A RelE family toxin and a nanobody, followed mutation by mutation

The target is a type II toxin-antitoxin system RelE family toxin from Rhodoluna limnophila, and the binder is a nanobody.

Target sequence: MPQYTVEYRASAQRALLTELPLKIALAAEAFINGPLRENPQRVGKKLGKEFSRLWSARLATYRIIYEIREEQIVIVVVDVRHRAHVYAARRITG

Starting nanobody: QVQLVESGGGLVQAGGSLRLSCAASGAISSFHAMTWFRQAPGKEREFVAAVMISIDVTTYLPSVKGRFTISRDNAKNTVYLQMSSLKPEDTAVYYCGGRRKDSSSRKSDYEYWGQGTQVTVSS

Folding the sequences together gives this model.
């Protein structure tokens, strides 16, 4: 089974380096490059409605928002945000 | 105890390029991230760029994005800041900083701190 390449949008990069608590940033890094990369459909769920191309995986009170590009075998991590803000339009397109 | 030493600063004409180096005395793989800050006389320290050590994720101050590139060489325990299209407003002392994976510090509280290297951009 081919292993996905992981890409990061600007909002995810800012979250991981400057915005998240260190413990969450480290846990996100480990999850993204382990379970998420190994099976992105298993570890997350599709978001509904206008965000139907996006997926969400749980990490404590945070969520990892990502897109799966099956033809290129790429996961694009869009953001890592608190669960209360998963459907906020801000930064998802960034 | 890991120590950080910046080098590569100097005087350069506007539009020119410089490459700064931040050499660590120990393995940088123990860091979550390393950063560059700068401070001009009479101004507060300003974040410039950061790189996550494990997966090479980066972020930049908006005014330098596209002109500066942060990178790392884990084998040499060194982080770089490639600066191009330099402007007089980039004149500052540039510092590198590091935050270890086992730190309980907030993201703004880097524990490891270099002496700085002066960058002067003349018009």
């Amino acid at each position: 089974m081919p292993q996905y390449t992981v890409e990061y949008r600007a909002s995810a990069q800012r979250a991981l380096l400057t915005e998240l608590p260190l413990k969450i940033a480290l846990a996100a890094e480990a999850f993204i490059n382990g379970p998420l990369r190994e099976n992105p459909q298993r570890v997350g769920k599709k978001l509904g409605k206008e965000f139907s191309r996006l997926w969400s995986a749980r990490l404590a009170t945070y969520r990892i928002i990502y897109e799966i590009r099956e033809e290129q075998i790429v996961i694009v991590v869009v953001d890592v945000r608190h669960r209360a803000h998963v459907y906020a339009a801000r930064r998802i397109t960034g | 105890q890991v120590q950080l030493v910046e080098s590569g600063g100097g005087l350069v004409q506007a539009g020119g390029s410089l490459r700064l180096s931040c050499a660590a005395s120990g393995a940088i793989s123990s860091f979550h991230a390393m950063t560059w800050f700068r401070q001009a006389p009479g101004k507060e320290r300003e974040f410039v760029a950061a790189v996550m050590i494990s997966i090479d994720v980066t972020t930049y101050l908006p005014s330098v994005k596209g002109r500066f590139t942060i990178s790392r060489d884990n084998a040499k325990n060194t982080v770089y800041l490639q600066m191009s299209s330099l402007k007089p407003e980039d004149t500052a002392v540039y510092y590198c900083g590091g935050r270890r994976k086992d730190s309980s510090s907030r993201k703004s509280d880097y524990e490891y701190w270099g002496q700085g290297t002066q960058v002067t951009v003349s018009s």

Both the structures and the changes in binding described here come from computational models of the interface, not from laboratory measurements. Residues are numbered sequentially along each chain, not by an antibody scheme.

The first candidate carried H32F in CDR1 and S108N in CDR3. Its predicted affinity rose, so it became the template. H32 had packed against L22 and L26 of the target; F32 covered those two and reached A25 as well. S108 had made no lasting contact, whereas the side chain of N108 hydrogen-bonded to the backbone of the target's T18 and lay against T18, E19 and L20. A greasy ring probably suits this leucine-rich patch better than a polar one, but the two mutations arrived together and their shares can't be separated.

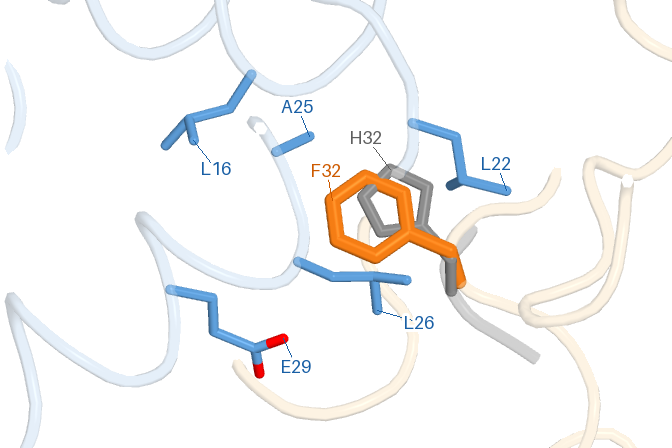
H32F in the nanobody, with the old side chain in gray, the new one in orange and target residues L16, L22, A25, L26 and E29 in blue. The close-ups each come from a single predicted structure, whose polar contacts are dashed; the discussion ignores those that don't recur across predictions.

Next came V51L in CDR2 with Y110F in CDR3. The pair was expected to hurt binding badly, and the template stayed as it was. In the template, V51 only grazed the target's L17, while the side chain of Y110 hydrogen-bonded to that leucine's backbone. The model found no reliable placement for the new pair, so there are no new contacts to compare. Phenylalanine lacks tyrosine's hydroxyl and can't make that hydrogen bond, a likely part of the problem, though V51L may also have contributed.

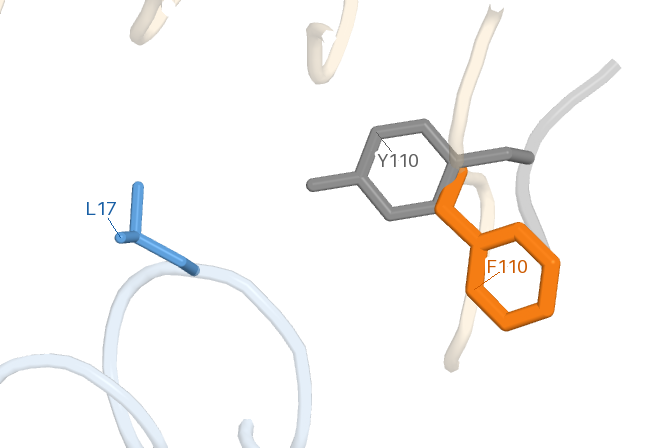
Y110F in the nanobody, near L17 of the target.

F32G in CDR1 was then joined by S103D in CDR3. The modelled interface deteriorated severely, and the template was kept. F32 had been packing on L22, A25 and L26 of the target, and S103 had lightly touched L22. With both changed, no dependable pose emerged. Glycine has no side chain to fill the space left by the ring, which may account for much of the loss, but the new negative charge at 103 can't be ruled out as a contributor.

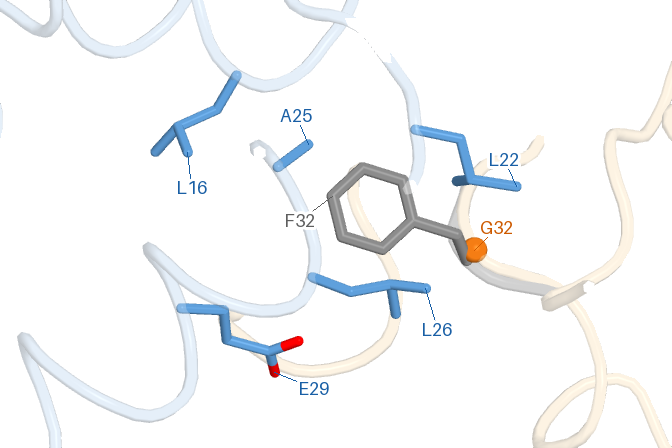
F32G, with the variant laid onto the earlier design's pose, beside target residues L16, L22, A25, L26 and E29.

The next candidate changed two CDR2 residues, M52F and I55G. Predicted affinity fell steeply, so neither mutation was carried forward. M52 had packed on the target's L16 and E29, and I55 on its Y8. In the new model the nanobody shifted: F52 sat against L17 and E29, G55 touched nothing, and V57 lost its packing on Y8 and Q13. F47 moved from T18 to Q13 and L17, and K65 formed a salt bridge with the target's E7. The larger ring at 52 may have forced the shift, but this pair alone doesn't show which mutation was responsible.

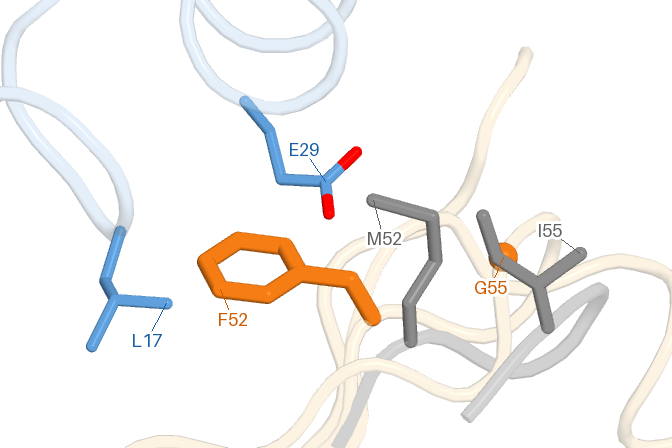
M52F and I55G, with the old binder laid onto the new pose, near target residues L17 and E29.

R100I, a single mutation in CDR3, came next. It was predicted to be far worse than the template, which remained in place. This is hard to explain from the contacts, since R100 had done little more than brush the target's L22, and the variant gave no trustworthy pose. The swap removes a positive charge and a long polar chain, but nothing in the model shows how that would matter here.

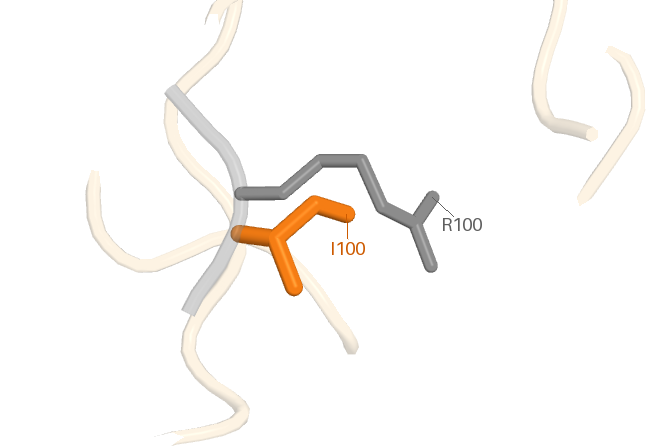
R100I in the nanobody, with no target residue close enough to be drawn.

Also in CDR3, K101W replaced a lysine with tryptophan. The model expected it to hurt a great deal, and the template did not change. K101 had rested against L26 of the target. Tryptophan is broader, rigid and uncharged, so it may not fit where a slim, flexible chain did; without a confident placement for the variant, that remains a guess.

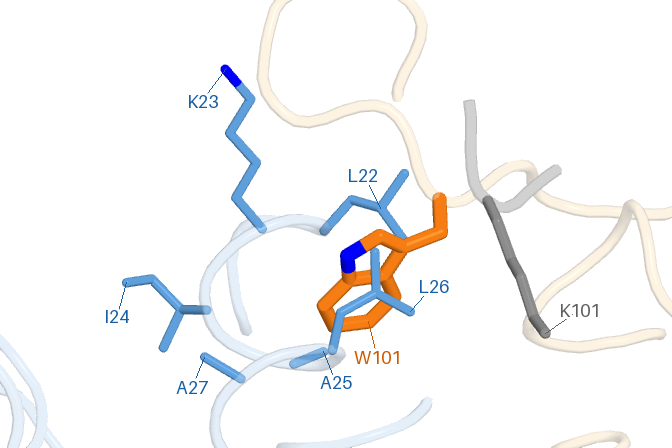
K101W, with the variant laid onto the earlier design's pose, beside target residues L22, K23, I24, A25, L26 and A27.

V57F put a large ring in the middle of CDR2. Predicted affinity dropped sharply, and the template kept its valine. V57 had touched three target residues at once: Y8, Q13 and L17. Phenylalanine is just as greasy but much bigger, so the likeliest difficulty is size. The model offered no settled pose that would show where the ring might go.

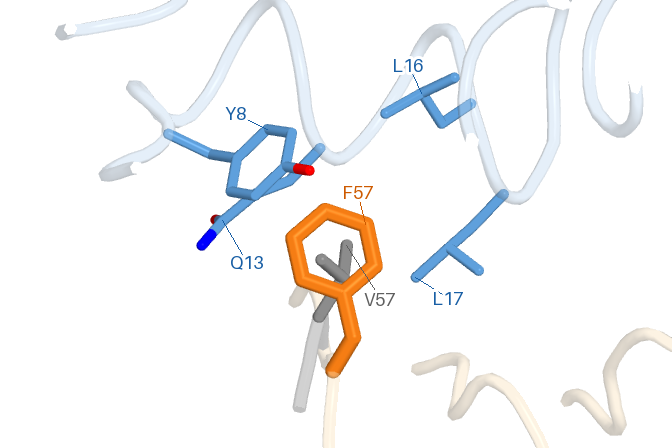
V57F in the nanobody, near target residues Y8, Q13, L16 and L17.

The next candidate placed two tyrosines, F32Y in CDR1 and S54Y in CDR2. The modelled interface became much worse, and both were dropped. F32 had packed on the target's L22, A25 and L26, while S54 had hydrogen-bonded to its E29. No clear arrangement was found for the double variant. F32Y adds a polar hydroxyl to a mostly greasy contact, and S54Y puts a bulky side chain where a small one had been; either could be at fault.

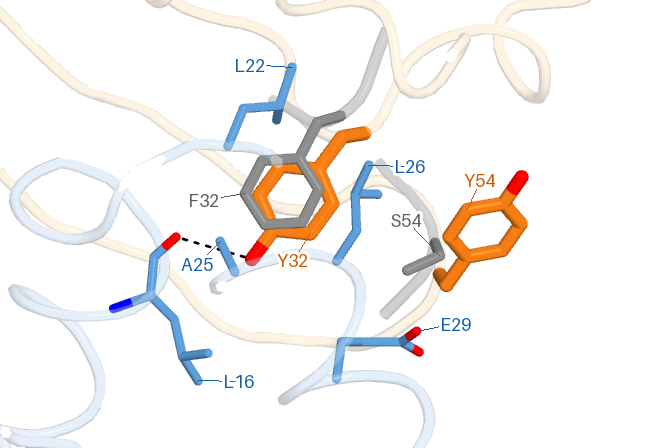
F32Y and S54Y in the nanobody, near target residues L16, L22, A25, L26 and E29.

K101R returned to position 101 in CDR3, this time keeping the positive charge. Predicted affinity improved, and arginine joined the template. K101 had packed on the target's L26. R101 kept that contact and added a salt bridge with E29, while F32 also came to rest against E29 and M52 let go of L16. The pairing of opposite charges is the most natural explanation for the gain.

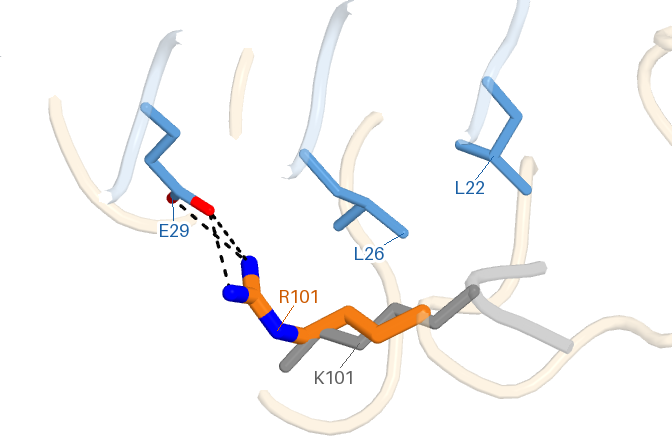
K101R in the nanobody, near target residues L22, L26 and E29.

R99Y altered another arginine in CDR3. It was expected to weaken binding drastically, so R99 stayed in the template. That arginine had packed on the target's L22. Tyrosine could in principle also cover a leucine, but it is shorter and carries no charge, and the model reached no firm pose with it. The one recorded contact doesn't account for so large a drop.

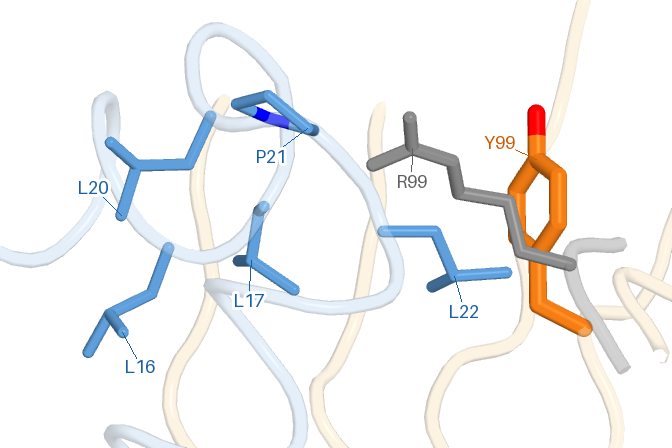
R99Y in the nanobody, near target residues L16, L17, L20, P21 and L22.

Y110L tested the CDR3 tyrosine by itself. Predicted affinity fell heavily, and the template was unchanged. The side chain of Y110 had hydrogen-bonded to the backbone of the target's L17; L110 made no lasting contact at all. Leucine has no polar group for such a bond, which probably explains much of the loss. Because nothing else was changed, the drop belongs to this position.

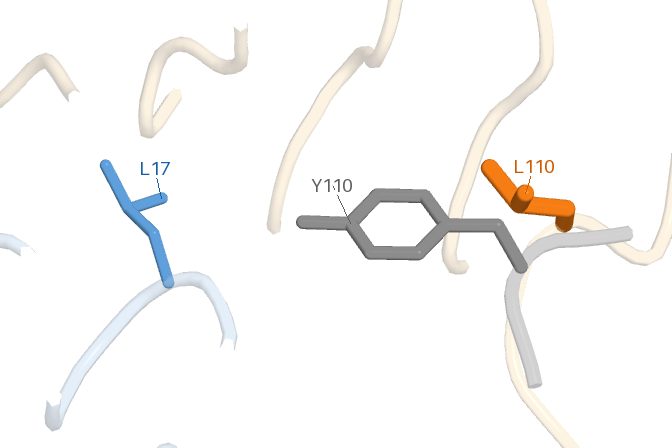
Y110L in the nanobody, near L17 of the target.

The same Y110L then appeared together with R101Y, also in CDR3. The pair was predicted to bind far more weakly than the template, and neither was kept. R101 had packed on the target's L26 and formed a salt bridge with E29, and Y110 had held the backbone of L17. The model was unsure where the variant would sit. Since Y110L had already been very damaging alone on this template, it could explain the result; whether R101Y, which gives up the positive charge, added to the harm is unknown.

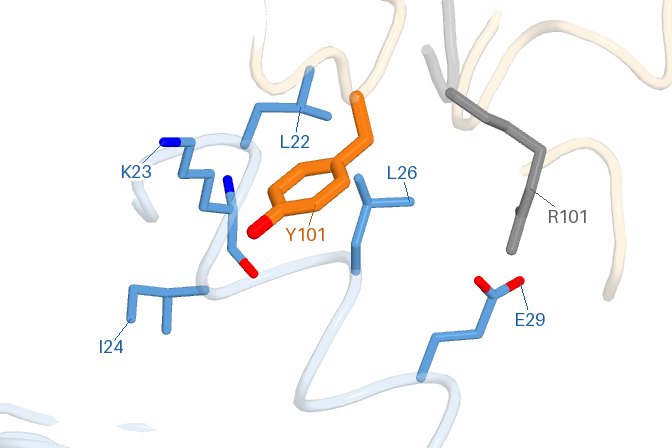
R101Y, with the variant laid onto the earlier design's pose, near target residues L22, K23, I24, L26 and E29.

S54D exchanged a small CDR2 serine for an aspartate. The model predicted a large loss, leaving the template as it was. S54 had hydrogen-bonded to the target's E29. D54 instead placed a second negative charge near that glutamate, and the salt bridge between R101 and E29 disappeared, though M52 regained L16. Repulsion between like charges is the probable cause.

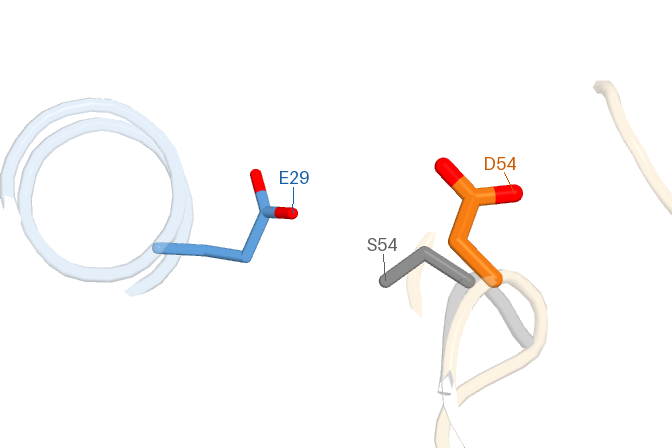
S54D in the nanobody, near E29 of the target.

A33N, in CDR1, swapped a tiny side chain for a larger polar one. Predicted affinity rose, and the mutation entered the template. A33 had only grazed the target's L17, while N33 packed against it. Around it, the backbone of T58 gained a hydrogen bond to Q13, and the side chain of R99 took over the hydrogen bond to the backbone of L17 that Y110 had made. The fuller contact with L17 may have helped, together with these neighboring changes.

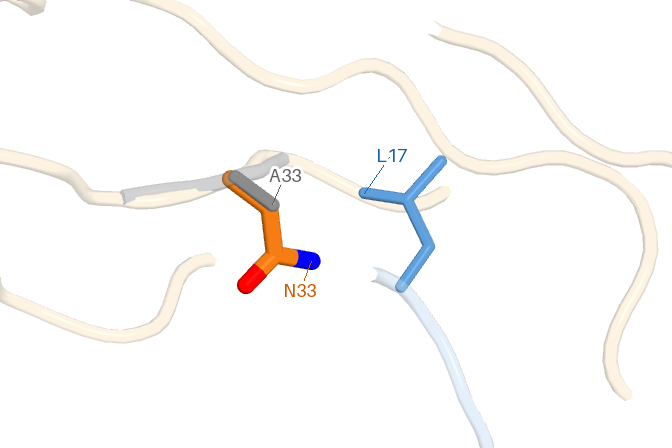
A33N in the nanobody, near L17 of the target.

I55G was now tried without a partner. The model saw essentially no change in binding, and the template kept its isoleucine. I55 had packed on the target's Y8; G55 touched nothing, and M52 lost its contact with E29. The Y8 contact therefore seems to add little on this template. That makes M52F the likelier culprit in the earlier pair, although the template had changed in between.

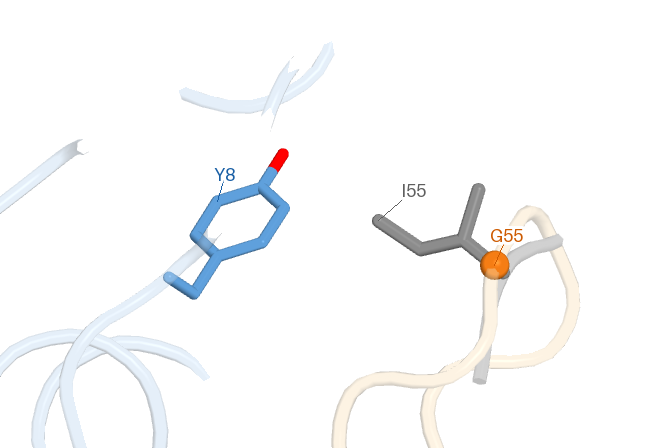
I55G in the nanobody, near Y8 of the target.

F32I replaced the CDR1 ring with a branched, greasy side chain. It was expected to hurt badly, and F32 remained in the template. I32 still packed on the target's L22, A25 and L26 but lost E29. Elsewhere, the hydrogen bond from the backbone of T58 to Q13 and the packing of T59 on R14 were lost, while M52 gained L17 and I55 gained E29. Isoleucine is as greasy as phenylalanine but smaller and not aromatic, so the size and shape of the ring probably matter here.

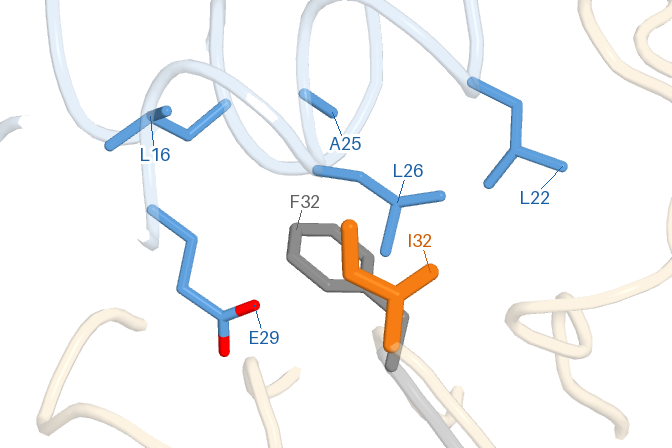
F32I in the nanobody, near target residues L16, L22, A25, L26 and E29.

S54D came back alongside Y110A in CDR3. The modelled interface deteriorated clearly, and the template stood. S54 had hydrogen-bonded to the target's E29, and Y110 by now only skimmed L17. Neither replacement made a lasting contact; F32 and R101 both lost E29, while M52 gained L16 and L17. The added negative charge near E29 again offers a plausible reason, but Y110A may have played a part.

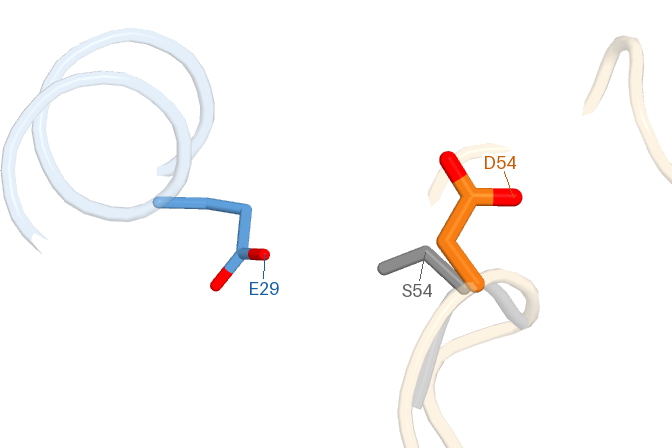
S54D in the nanobody, near E29 of the target.

T58Q lengthened a polar side chain in CDR2. Predicted affinity held steady, so the template was not replaced. Residue 58 contacts the target's Q13 through its backbone, and that hydrogen bond survived the swap, which probably explains why so little changed. M52 also picked up L16 and L17, with no predicted benefit.

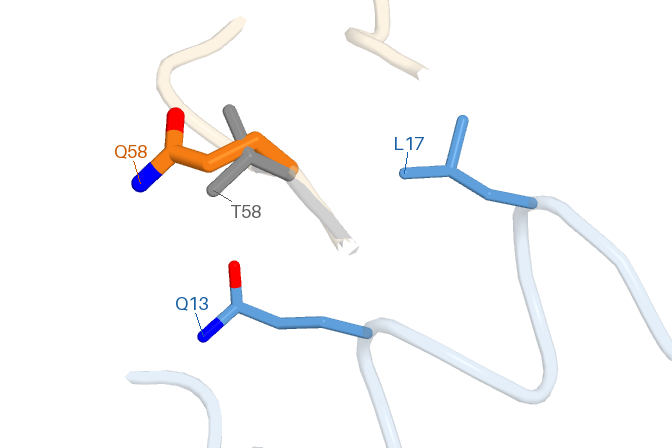
T58Q in the nanobody, near target residues Q13 and L17.

S103T and N108H were then combined in CDR3. The predicted effect was neutral, and the template kept S103 and N108. S103 had barely reached the target's L22, while T103 packed on both L22 and K23. The side chain of N108 had hydrogen-bonded to the backbones of L20 and L22 and packed on P21; H108 held on to none of this. A gain at 103 may have offset a loss at 108, but the pair can't settle that.

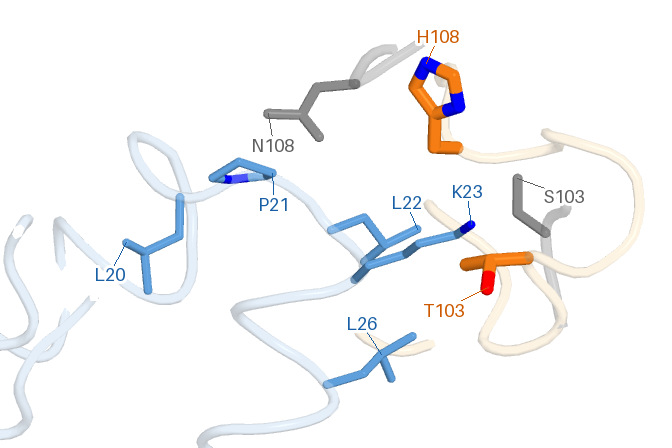
S103T and N108H in the nanobody, near target residues L20, P21, L22, K23 and L26.

The best design overall is the template that emerged from A33N. It carries H32F, A33N, K101R and S108N, and its predicted affinity is far above that of the starting nanobody.

Final nanobody: QVQLVESGGGLVQAGGSLRLSCAASGAISSFFNMTWFRQAPGKEREFVAAVMISIDVTTYLPSVKGRFTISRDNAKNTVYLQMSSLKPEDTAVYYCGGRRRDSSSRKNDYEYWGQGTQVTVSS

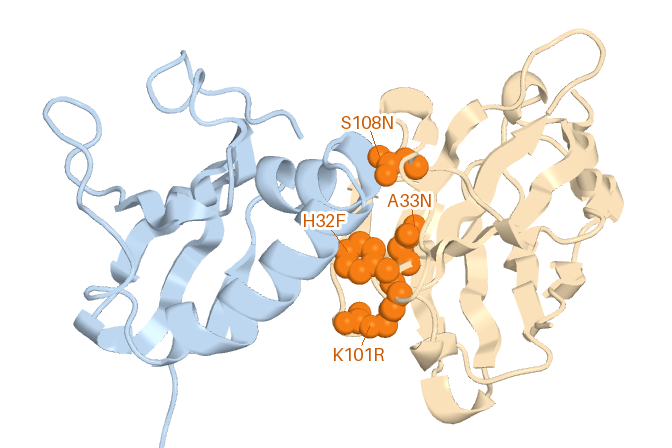
The whole final complex, with the target in pale blue, the nanobody in pale orange and the side chains that differ from the start as orange spheres.

What does this toxin want from a binder? The predictions favor a greasy surface edged with well-placed polar and charged groups. At the center is F32, set against the target's L22, A25, L26 and E29. Isoleucine alone was predicted to be much worse there, and glycine and tyrosine fared badly too, though each came with a second mutation. V57 fills a spot between Y8, Q13 and L17 that seems to call for a compact greasy side chain, since phenylalanine was heavily disfavored. At 33, asparagine was preferred to alanine and gives L17 more to pack against.

The target's E29 rewards a positive charge. Arginine at 101 was favored over lysine, and tryptophan there was expected to be very damaging. Position 54 should stay small and uncharged: aspartate hurt on its own, while tyrosine failed only as part of a pair. R99 is also worth keeping, as it packs on L22 and hydrogen-bonds to the backbone of L17. R100 looks equally important to the model, for reasons its contacts don't reveal. Y110 mattered clearly before A33N; afterward its contact faded, and its remaining value is uncertain.

Other positions leave more room. Losing the side chain at 55 made little predicted difference in the final template, and 58 accepted a longer side chain because its contact runs through the backbone. Asparagine at 108 makes good polar contacts, but its own contribution was never isolated. M52 is best left alone, with the caution that phenylalanine there was tested only alongside I55G. Above all, the predictions advise against extra negative charge near E29, oversized rings at 57 and 101, and giving up the ring at 32.